Designing a minibinder against PemK

The target was the growth inhibitor PemK from Rhodospirillales, possibly a single domain of the full protein.

Target sequence: MPGFEVWDLLKVPFPYTNRPVRQHRPALVVRVVQSAGAPDLLWVLMVTSSSHRRWADDIDIDDFRAAGLPAPSMVRTAKIATIEAADAQRIGTLPAEHREAVMQVVAVLSSSLRDGCPPGQ

Starting binder, 67 residues: EYIFIFAEIGNRKFIFFAKENSDEAAALVSAIKKSSNAKLLGVKFKDKSYSSAEDFLKAFDELDDDQ

The predicted pose of the binder on its target:
Amino acid sequence: MPGFEVWDLLKVPFPYTNRPVRQHRPALVVRVVQSAGAPDLLWVLMVTSSSHRRWADDIDIDDFRAAGLPAPSMVRTAKIATIEAADAQRIGTLPAEHREAVMQVVAVLSSSLRDGCPPGQ
Amino acid sequence: EYIFIFAEIGNRKFIFFAKENSDEAAALVSAIKKSSNAKLLGVKFKDKSYSSAEDFLKAFDELDDDQ
């Protein structure tokens, strides 16, 4: 079974509105959900090339090579997906210097959605 | 198949992608509706046109599709 952890950077299938789903994109694990009798799920923030148009809350990844990424990239904190762990492939890890900024976004989600969220720490 | 869930949470806008008819999608929509700090802005099924907020986010998705 894949053993993914928070801060892992993955390649995941991403649902495009105008392209087949088999295209893969980098994504950052922010939550791992394990259930007996069900597939393991990952909550991920999408990662995109820094050459793309910036959104207000994007977080630059300064040392993209250390993270396992082939090009300058940013965490697009506004785009969140649930992915089956079996569909993902680990490519690296988010450098520690960016983790606090990501956790601030995750904390807003956790505190705001607590009553309806699946169990998790 | 994925659905797209648009929400404002705190003072930030988010788009969530979750599998159609999944427990995760239903739980997320319910949590957004119950939260005093969140507002459900819309939901998209499949490849459909929808609200102006959805059209706005689609423009950004098209900028991301050159892999």
């Amino acid at each position: 079974m894949p053993g993914f952890e928070v801060w892992d950077l993955l390649k995941v299938p991403f649902p495009y509105t105008n392209r087949p789903v088999r295209q893969h994109r980098p994504a950052l694990v922010v939550r791992v959900v394990q259930s007996a009798g069900a597939p393991d799920l990952l909550w991920v923030l999408m990662v995109t090339s820094s050459s793309h148009r910036r959104w207000a809350d994007d977080i630059d990844i300064d040392d993209f090579r250390a993270a396992g990424l082939p090009a300058p990239s940013m965490v697009r904190t506004a785009k969140i997906a649930t992915i089956e762990a079996a569909d993902a492939q680990r490519i690296g890890t988010l450098p520690a210097e960016h983790r606090e900024a990501v956790m601030q976004v995750v904390a807003v989600l956790s505190s705001s959605l607590r009553d309806g969220c699946p169990p998790g720490q | 198949e994925y659905i797209f869930i648009f929400a404002e949470i705190g003072n930030r806008k988010f788009i969530f992608f979750a599998k159609e008819n999944s427990d995760e999608a239903a739980a997320l929509v319910s949590a957004i509706k119950k939260s005093s700090n969140a507002k459900l802005l819309g939901v998209k099924f499949k490849d459909k046109s929808y609200s102006s907020a959805e059209d706005f986010l689609k423009a950004f998705d098209e900028l991301d599709d050159d892999q």

The site on the target comprised a strand running through Lys79–Thr82, neighbouring Leu41 and Trp43, a helix spanning Val105–Gly116, and loops carrying Phe14–Arg19 and Asp57. All structures and binding effects were predicted from modelled interfaces, not measured. Each mutant was compared with its parent, the best design up to that point.

With Phe60→Tyr/Asp65→Met introduced, predicted affinity held steady, and the parent stayed. Both rings at binder helix position 60 rested on target Trp55, while position 65 went from marginal contact to none.

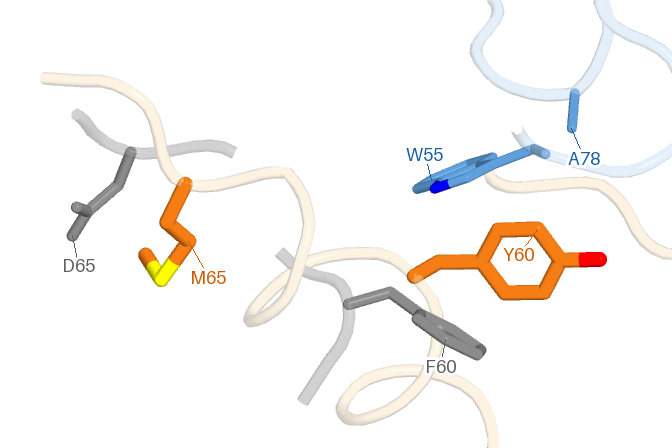
Phe60→Tyr/Asp65→Met near target Trp55 and Ala78, with the old binder overlaid on the new pose (old side chains gray, new orange, target blue). The close-ups each come from a single predicted structure, whose polar contacts are dashed; the text counts only contacts that most of the models share.

Relative to the parent, Phe17→Pro/Glu24→Ile/Asp47→Glu/Asp66→Ile was predicted to bind worse. Phe17, in the binder's second strand, had made backbone hydrogen bonds with target Ile80 and Thr82. These vanished and the pose shifted. Proline lacks an amide hydrogen and suits strand pairing poorly, making it the likeliest cause, although Ile66 also lost contact with target His52.

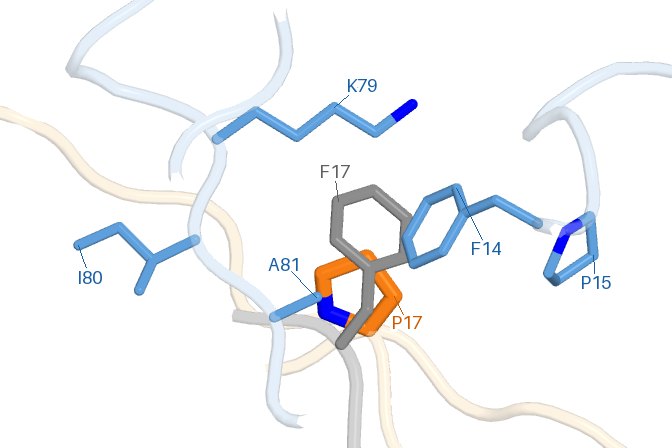
Phe17→Pro beside target Phe14 and Lys79–Ala81.

When Phe4→His/Ile32→Met/Asp61→Asn was made, modelled binding was comparable, and the parent was retained. Position 4, in the binder's first strand, gave up its packing on target Thr17, apparently at little cost. The other two positions had little or no contact.

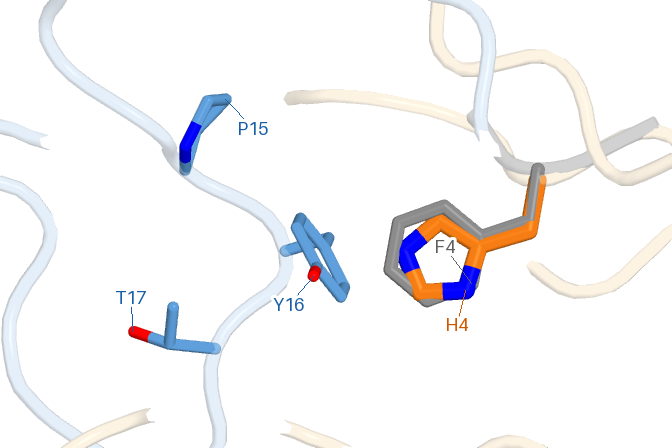
Phe4→His near target Pro15–Thr17.

Per the model, Phe14→Lys/Ala31→Pro/Asp64→Asn probably impaired recognition. Binder Phe14, on the second strand, had nestled among target Ala78, Ile80, Val105 and Leu109. Lysine kept only the first two and brought charge to a hydrophobic patch. Asn64 also lost salt bridges to target Arg76 and Lys79, and Pro31 may have strained its helix, so the blame could be shared.

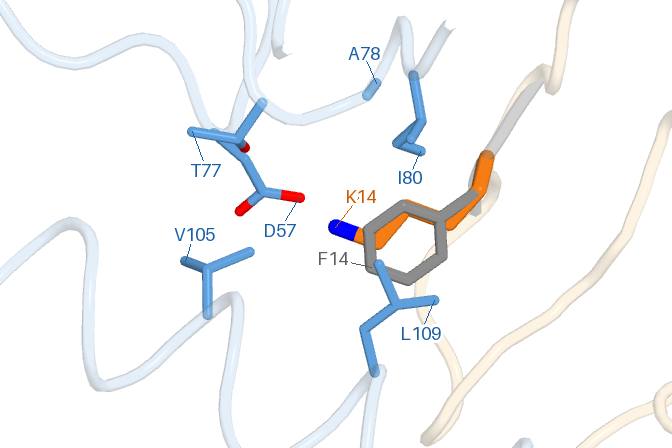
Phe14→Lys among target Ala78, Ile80, Val105 and Leu109.

With Tyr2→Trp/Phe17→Tyr/Phe60→Leu/Gln67→Asn, computed affinity was essentially unchanged, so the starting design remained the parent. Trp2 still lay on target Pro15, and Tyr17 preserved the strand pairing. Leu60 let go of target Trp55, suggesting that this contact was dispensable.

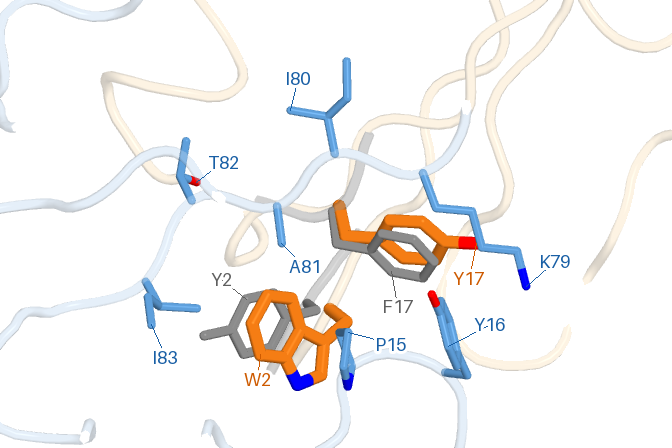
Phe17→Tyr/Tyr2→Trp near target Pro15 and Lys79–Thr82.

Tyr2→Trp/Ala18→Phe/Asp61→Lys was expected to bind better than its parent and replaced it. On the second strand, Ala18 had only grazed target Thr82, whereas phenylalanine packed against both Thr82 and Trp43. The pose shifted, and binder Glu24 took over from Leu28 against Trp43. Since Trp2 had appeared in a neutral mutant and Lys61 made no steady contact, the added ring was the most plausible contributor, though it was not tested alone.

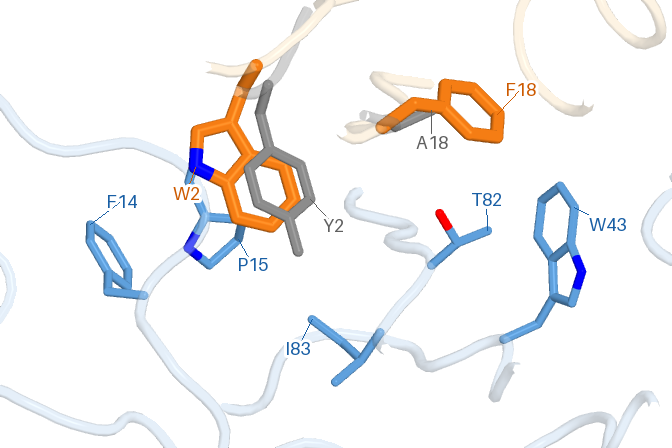
Tyr2→Trp/Ala18→Phe with target Pro15, Trp43 and Thr82.

On making Phe4→Trp/Gly10→Phe, binding was likely to be comparable, and neither replacement was kept. Phe10, in a binder loop, gained packing on target Val108 and Ser112. However, binder Ile9 lost target Leu109, Asn37 lost Ser112, and position 4 loosened from Tyr16, so gains and losses may have cancelled.

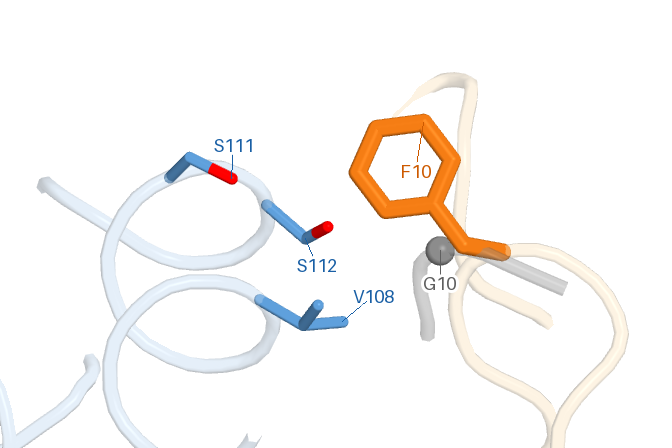
Gly10→Phe against target Val108, Ser111 and Ser112.

In the model, Phe4→Asp/Ile9→Glu/Arg12→Gln/Ala31→Leu severely impaired recognition. Ile9, on the first strand, had covered target Leu109 and Leu113. Glutamate left these leucines for Val108 and a hydrogen bond to Ser112, while Gln12 largely withdrew from target Asp57. Losing both a hydrophobic contact and a positive charge near an acid probably hurt.

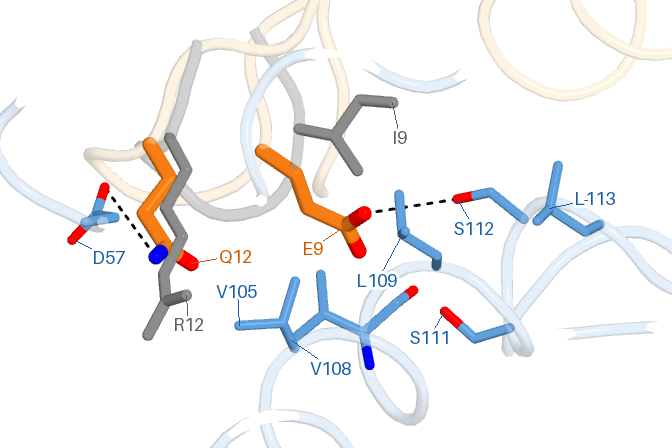
Ile9→Glu/Arg12→Gln near target Asp57, Leu109, Ser112 and Leu113.

With Arg12→His/Phe18→Ala/Lys61→Asp introduced, predicted affinity fell. His12 could still hydrogen-bond to target Asp57, but Ala18 lost the packing on Trp43 and Thr82, and the pose moved. This supported a role for Phe18 without isolating it.

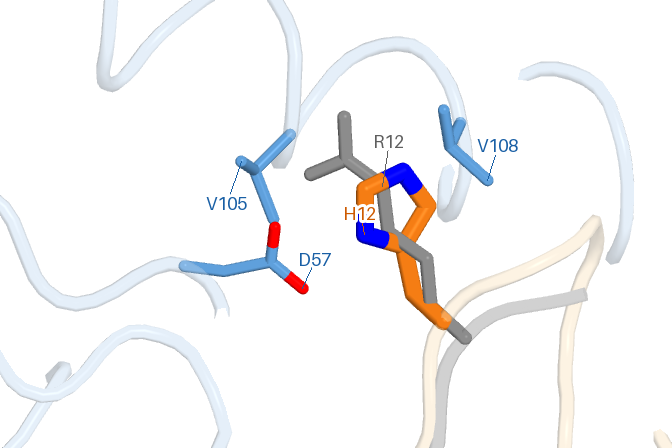
Arg12→His beside target Asp57, Val105 and Val108.

Against the parent, Phe14→Tyr/Glu24→Asp/Ala27→Pro was predicted to bind worse. Tyr14 lost target Val105, perhaps because its hydroxyl suited the nonpolar patch poorly. In the binder's first helix, the shorter Asp24 no longer reached target Leu41, and Pro27 may have disturbed the backbone.

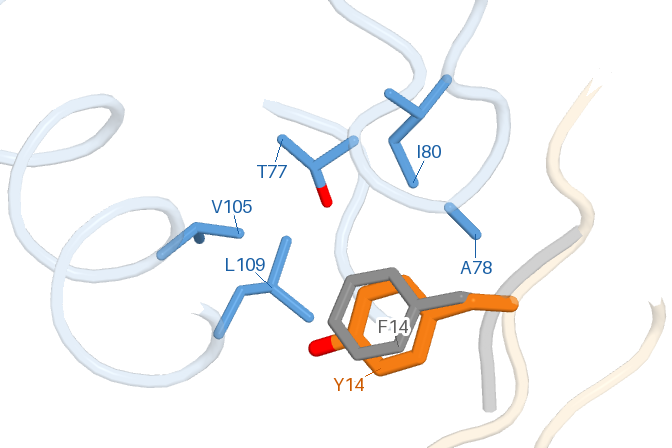
Phe14→Tyr among target Ala78, Ile80, Val105 and Leu109.

When Phe4→Glu/Asn37→Lys was made, binding was likely to be better, and this mutant became the parent. Glu4 left target Tyr16, and Lys37, in a binder loop, kept its packing on Ser112 but lost the hydrogen bond. These contacts did not explain the gain. Attraction to target Asp115 was one possibility, as Lys37 formed a salt bridge with it in a later model.

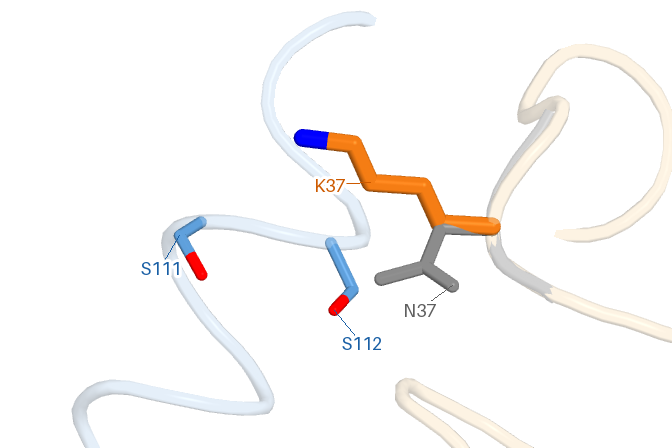
Asn37→Lys beside target Ser111 and Ser112.

Per the model, Arg12→Ala/Phe16→Leu/Glu24→Gln/Leu28→Ser greatly weakened recognition. On the second strand, Leu16 kept target Ile80 but traded Trp43 for Leu113, and Gln24 loosened from Leu41 and Trp43. Binder Ile9 and Ser35 also lost their hold on the target helix, suggesting that the damage spread beyond the replaced positions.

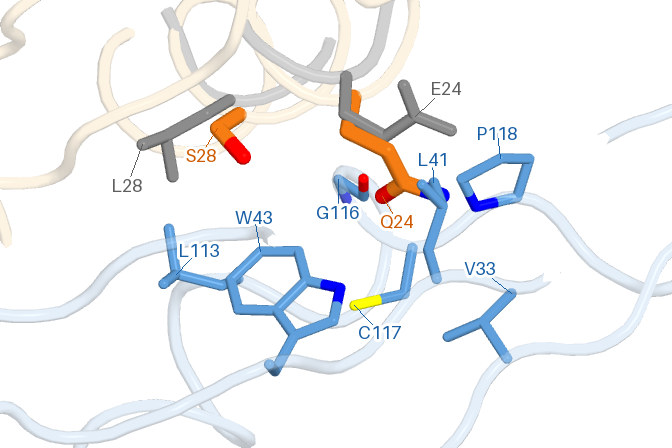
Glu24→Gln/Leu28→Ser near target Leu41, Trp43 and Leu113.

With Glu4→Phe/Phe14→His/Lys19→Ser/Ile32→Leu, computed affinity fell sharply. The smaller, more polar His14 lost target Ala78 and Val105, and Ser19 gave up a salt bridge to target Glu84. New packing of Leu32 on target Leu113 evidently did not compensate.

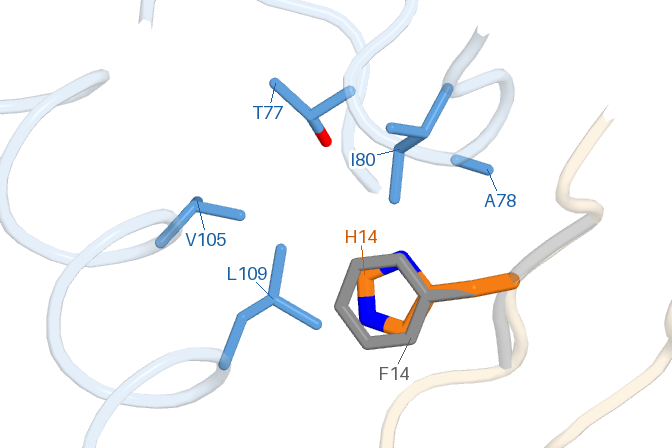
Phe14→His among target Ala78, Ile80, Val105 and Leu109.

Glu4→Met/Phe14→Met/Phe17→His/Ala31→Tyr was expected to bind far worse than the parent. His17 maintained the strand pairing, but Met14 lost target Ala78 and Val105, hinting that hydrophobicity alone could not substitute for the ring. Bulky Tyr31 lay against target Ser111 and Ser112 and may have displaced binder Ile9 and Ser35, which again lost contacts.

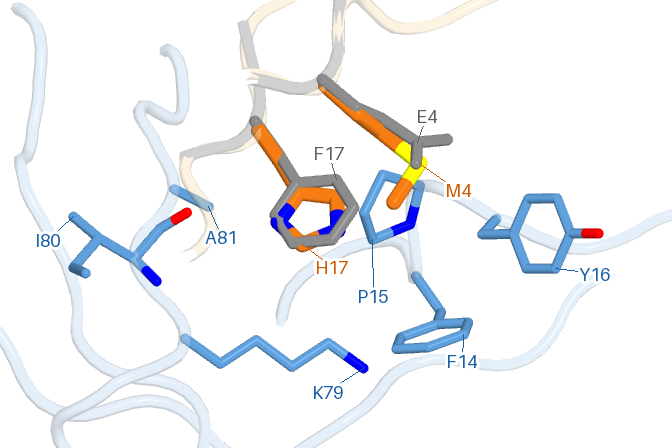
Phe17→His/Glu4→Met near target Pro15, Tyr16 and Lys79–Ala81.

On making Gly10→Ala/Phe16→Met/Phe17→Trp/Leu28→Ile, predicted binding was far poorer. The complex could not be modelled reliably, so contacts offered no explanation. Altering adjacent rings on the pairing strand was a possible cause.

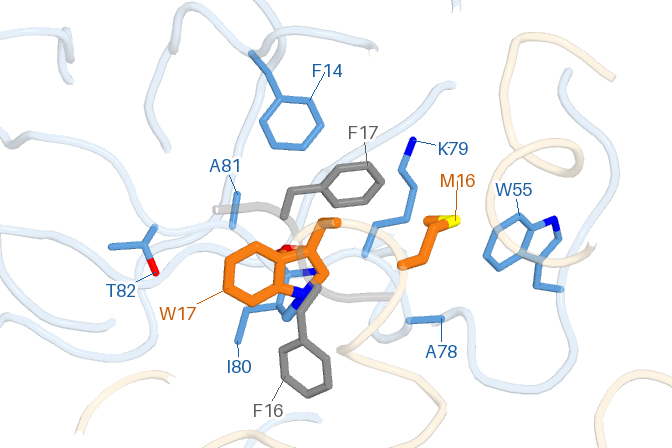
Phe17→Trp/Phe16→Met near target Phe14 and Ala78–Thr82.

According to the model, Trp2→Met/Phe17→Tyr/Ala27→Ile/Asp66→Asn probably enhanced recognition, and it became the parent. Near the binder's amino terminus, Trp2 had touched target Pro15 and Ile83, whereas flexible methionine lay along Phe14, Pro15 and Tyr16. Binder Lys19 exchanged its Glu84 salt bridge for packing on Tyr16. Tyr17 kept the old contacts, and positions 27 and 66 had no steady ones, so a closer fit to the target loop was the likeliest explanation.

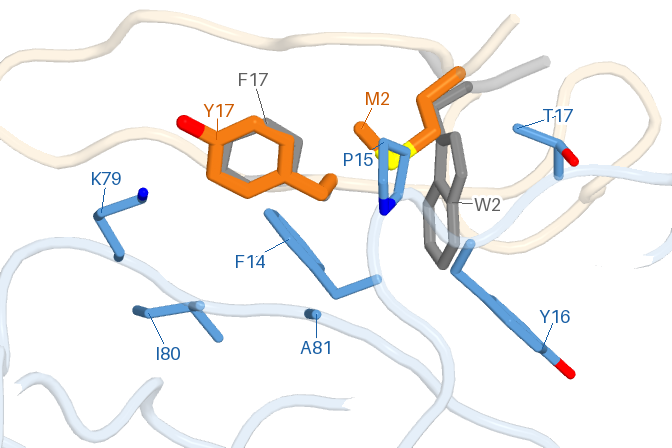
Phe17→Tyr/Trp2→Met with target Phe14–Tyr16 and Lys79–Ala81.

With Met2→Trp/Lys46→Gly introduced, predicted affinity dropped. Trp2 lacked methionine's contact with target Phe14, and binder Lys19 left Tyr16. This fitted a preference for methionine, although glycine at position 46, away from the interface, might have loosened the binder itself.

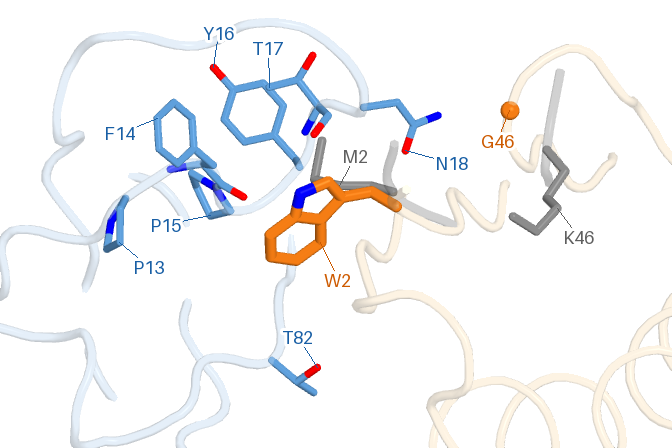
Met2→Trp/Lys46→Gly, with target Phe14, Pro15 and Tyr16 shown.

The best design was therefore the Trp2→Met/Phe17→Tyr/Ala27→Ile/Asp66→Asn mutant, which also inherited Glu4, Phe18, Lys37 and Lys61. It had a confidently modelled interface and was predicted to bind far better than the starting design.

Final binder: EMIEIFAEIGNRKFIFYFKENSDEAAILVSAIKKSSKAKLLGVKFKDKSYSSAEDFLKAFKELDDNQ

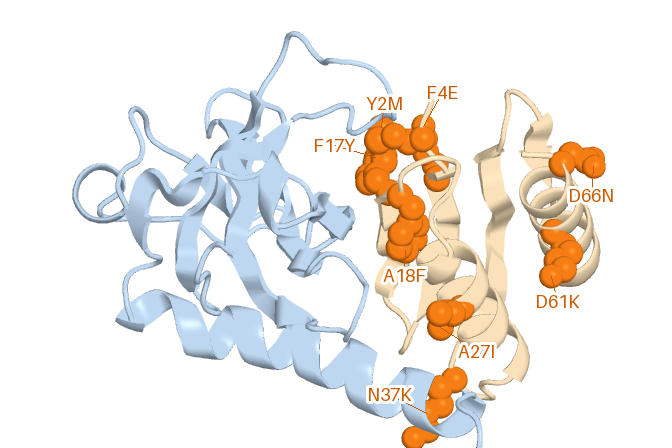
The final complex, with the target pale blue, the binder pale orange and side chains that differ from the start as orange spheres.

Overall, the predictions favored a binder strand paired with target Ala78–Thr82 through the backbone of positions 15 and 17 and lined with aromatic side chains. Binder Phe14 fitted among target Ala78, Ile80, Val105 and Leu109, and every mutant replacing it fared worse. Phe16 and Phe18 covered target Trp43, while position 17 accepted phenylalanine or tyrosine. Around this core, the models favored hydrophobic Ile9 on the target helix, flexible Met2 on the target's Phe14–Tyr16 loop, Glu24 reaching Leu41, and positive Arg12 and Lys37 near target Asp57 and Asp115. Because replacements always came in groups, these preferences remained inferences. The predictions argued against proline in the pairing strand, polar side chains at binder positions 9 and 14, and loss of the rings at 16 and 18.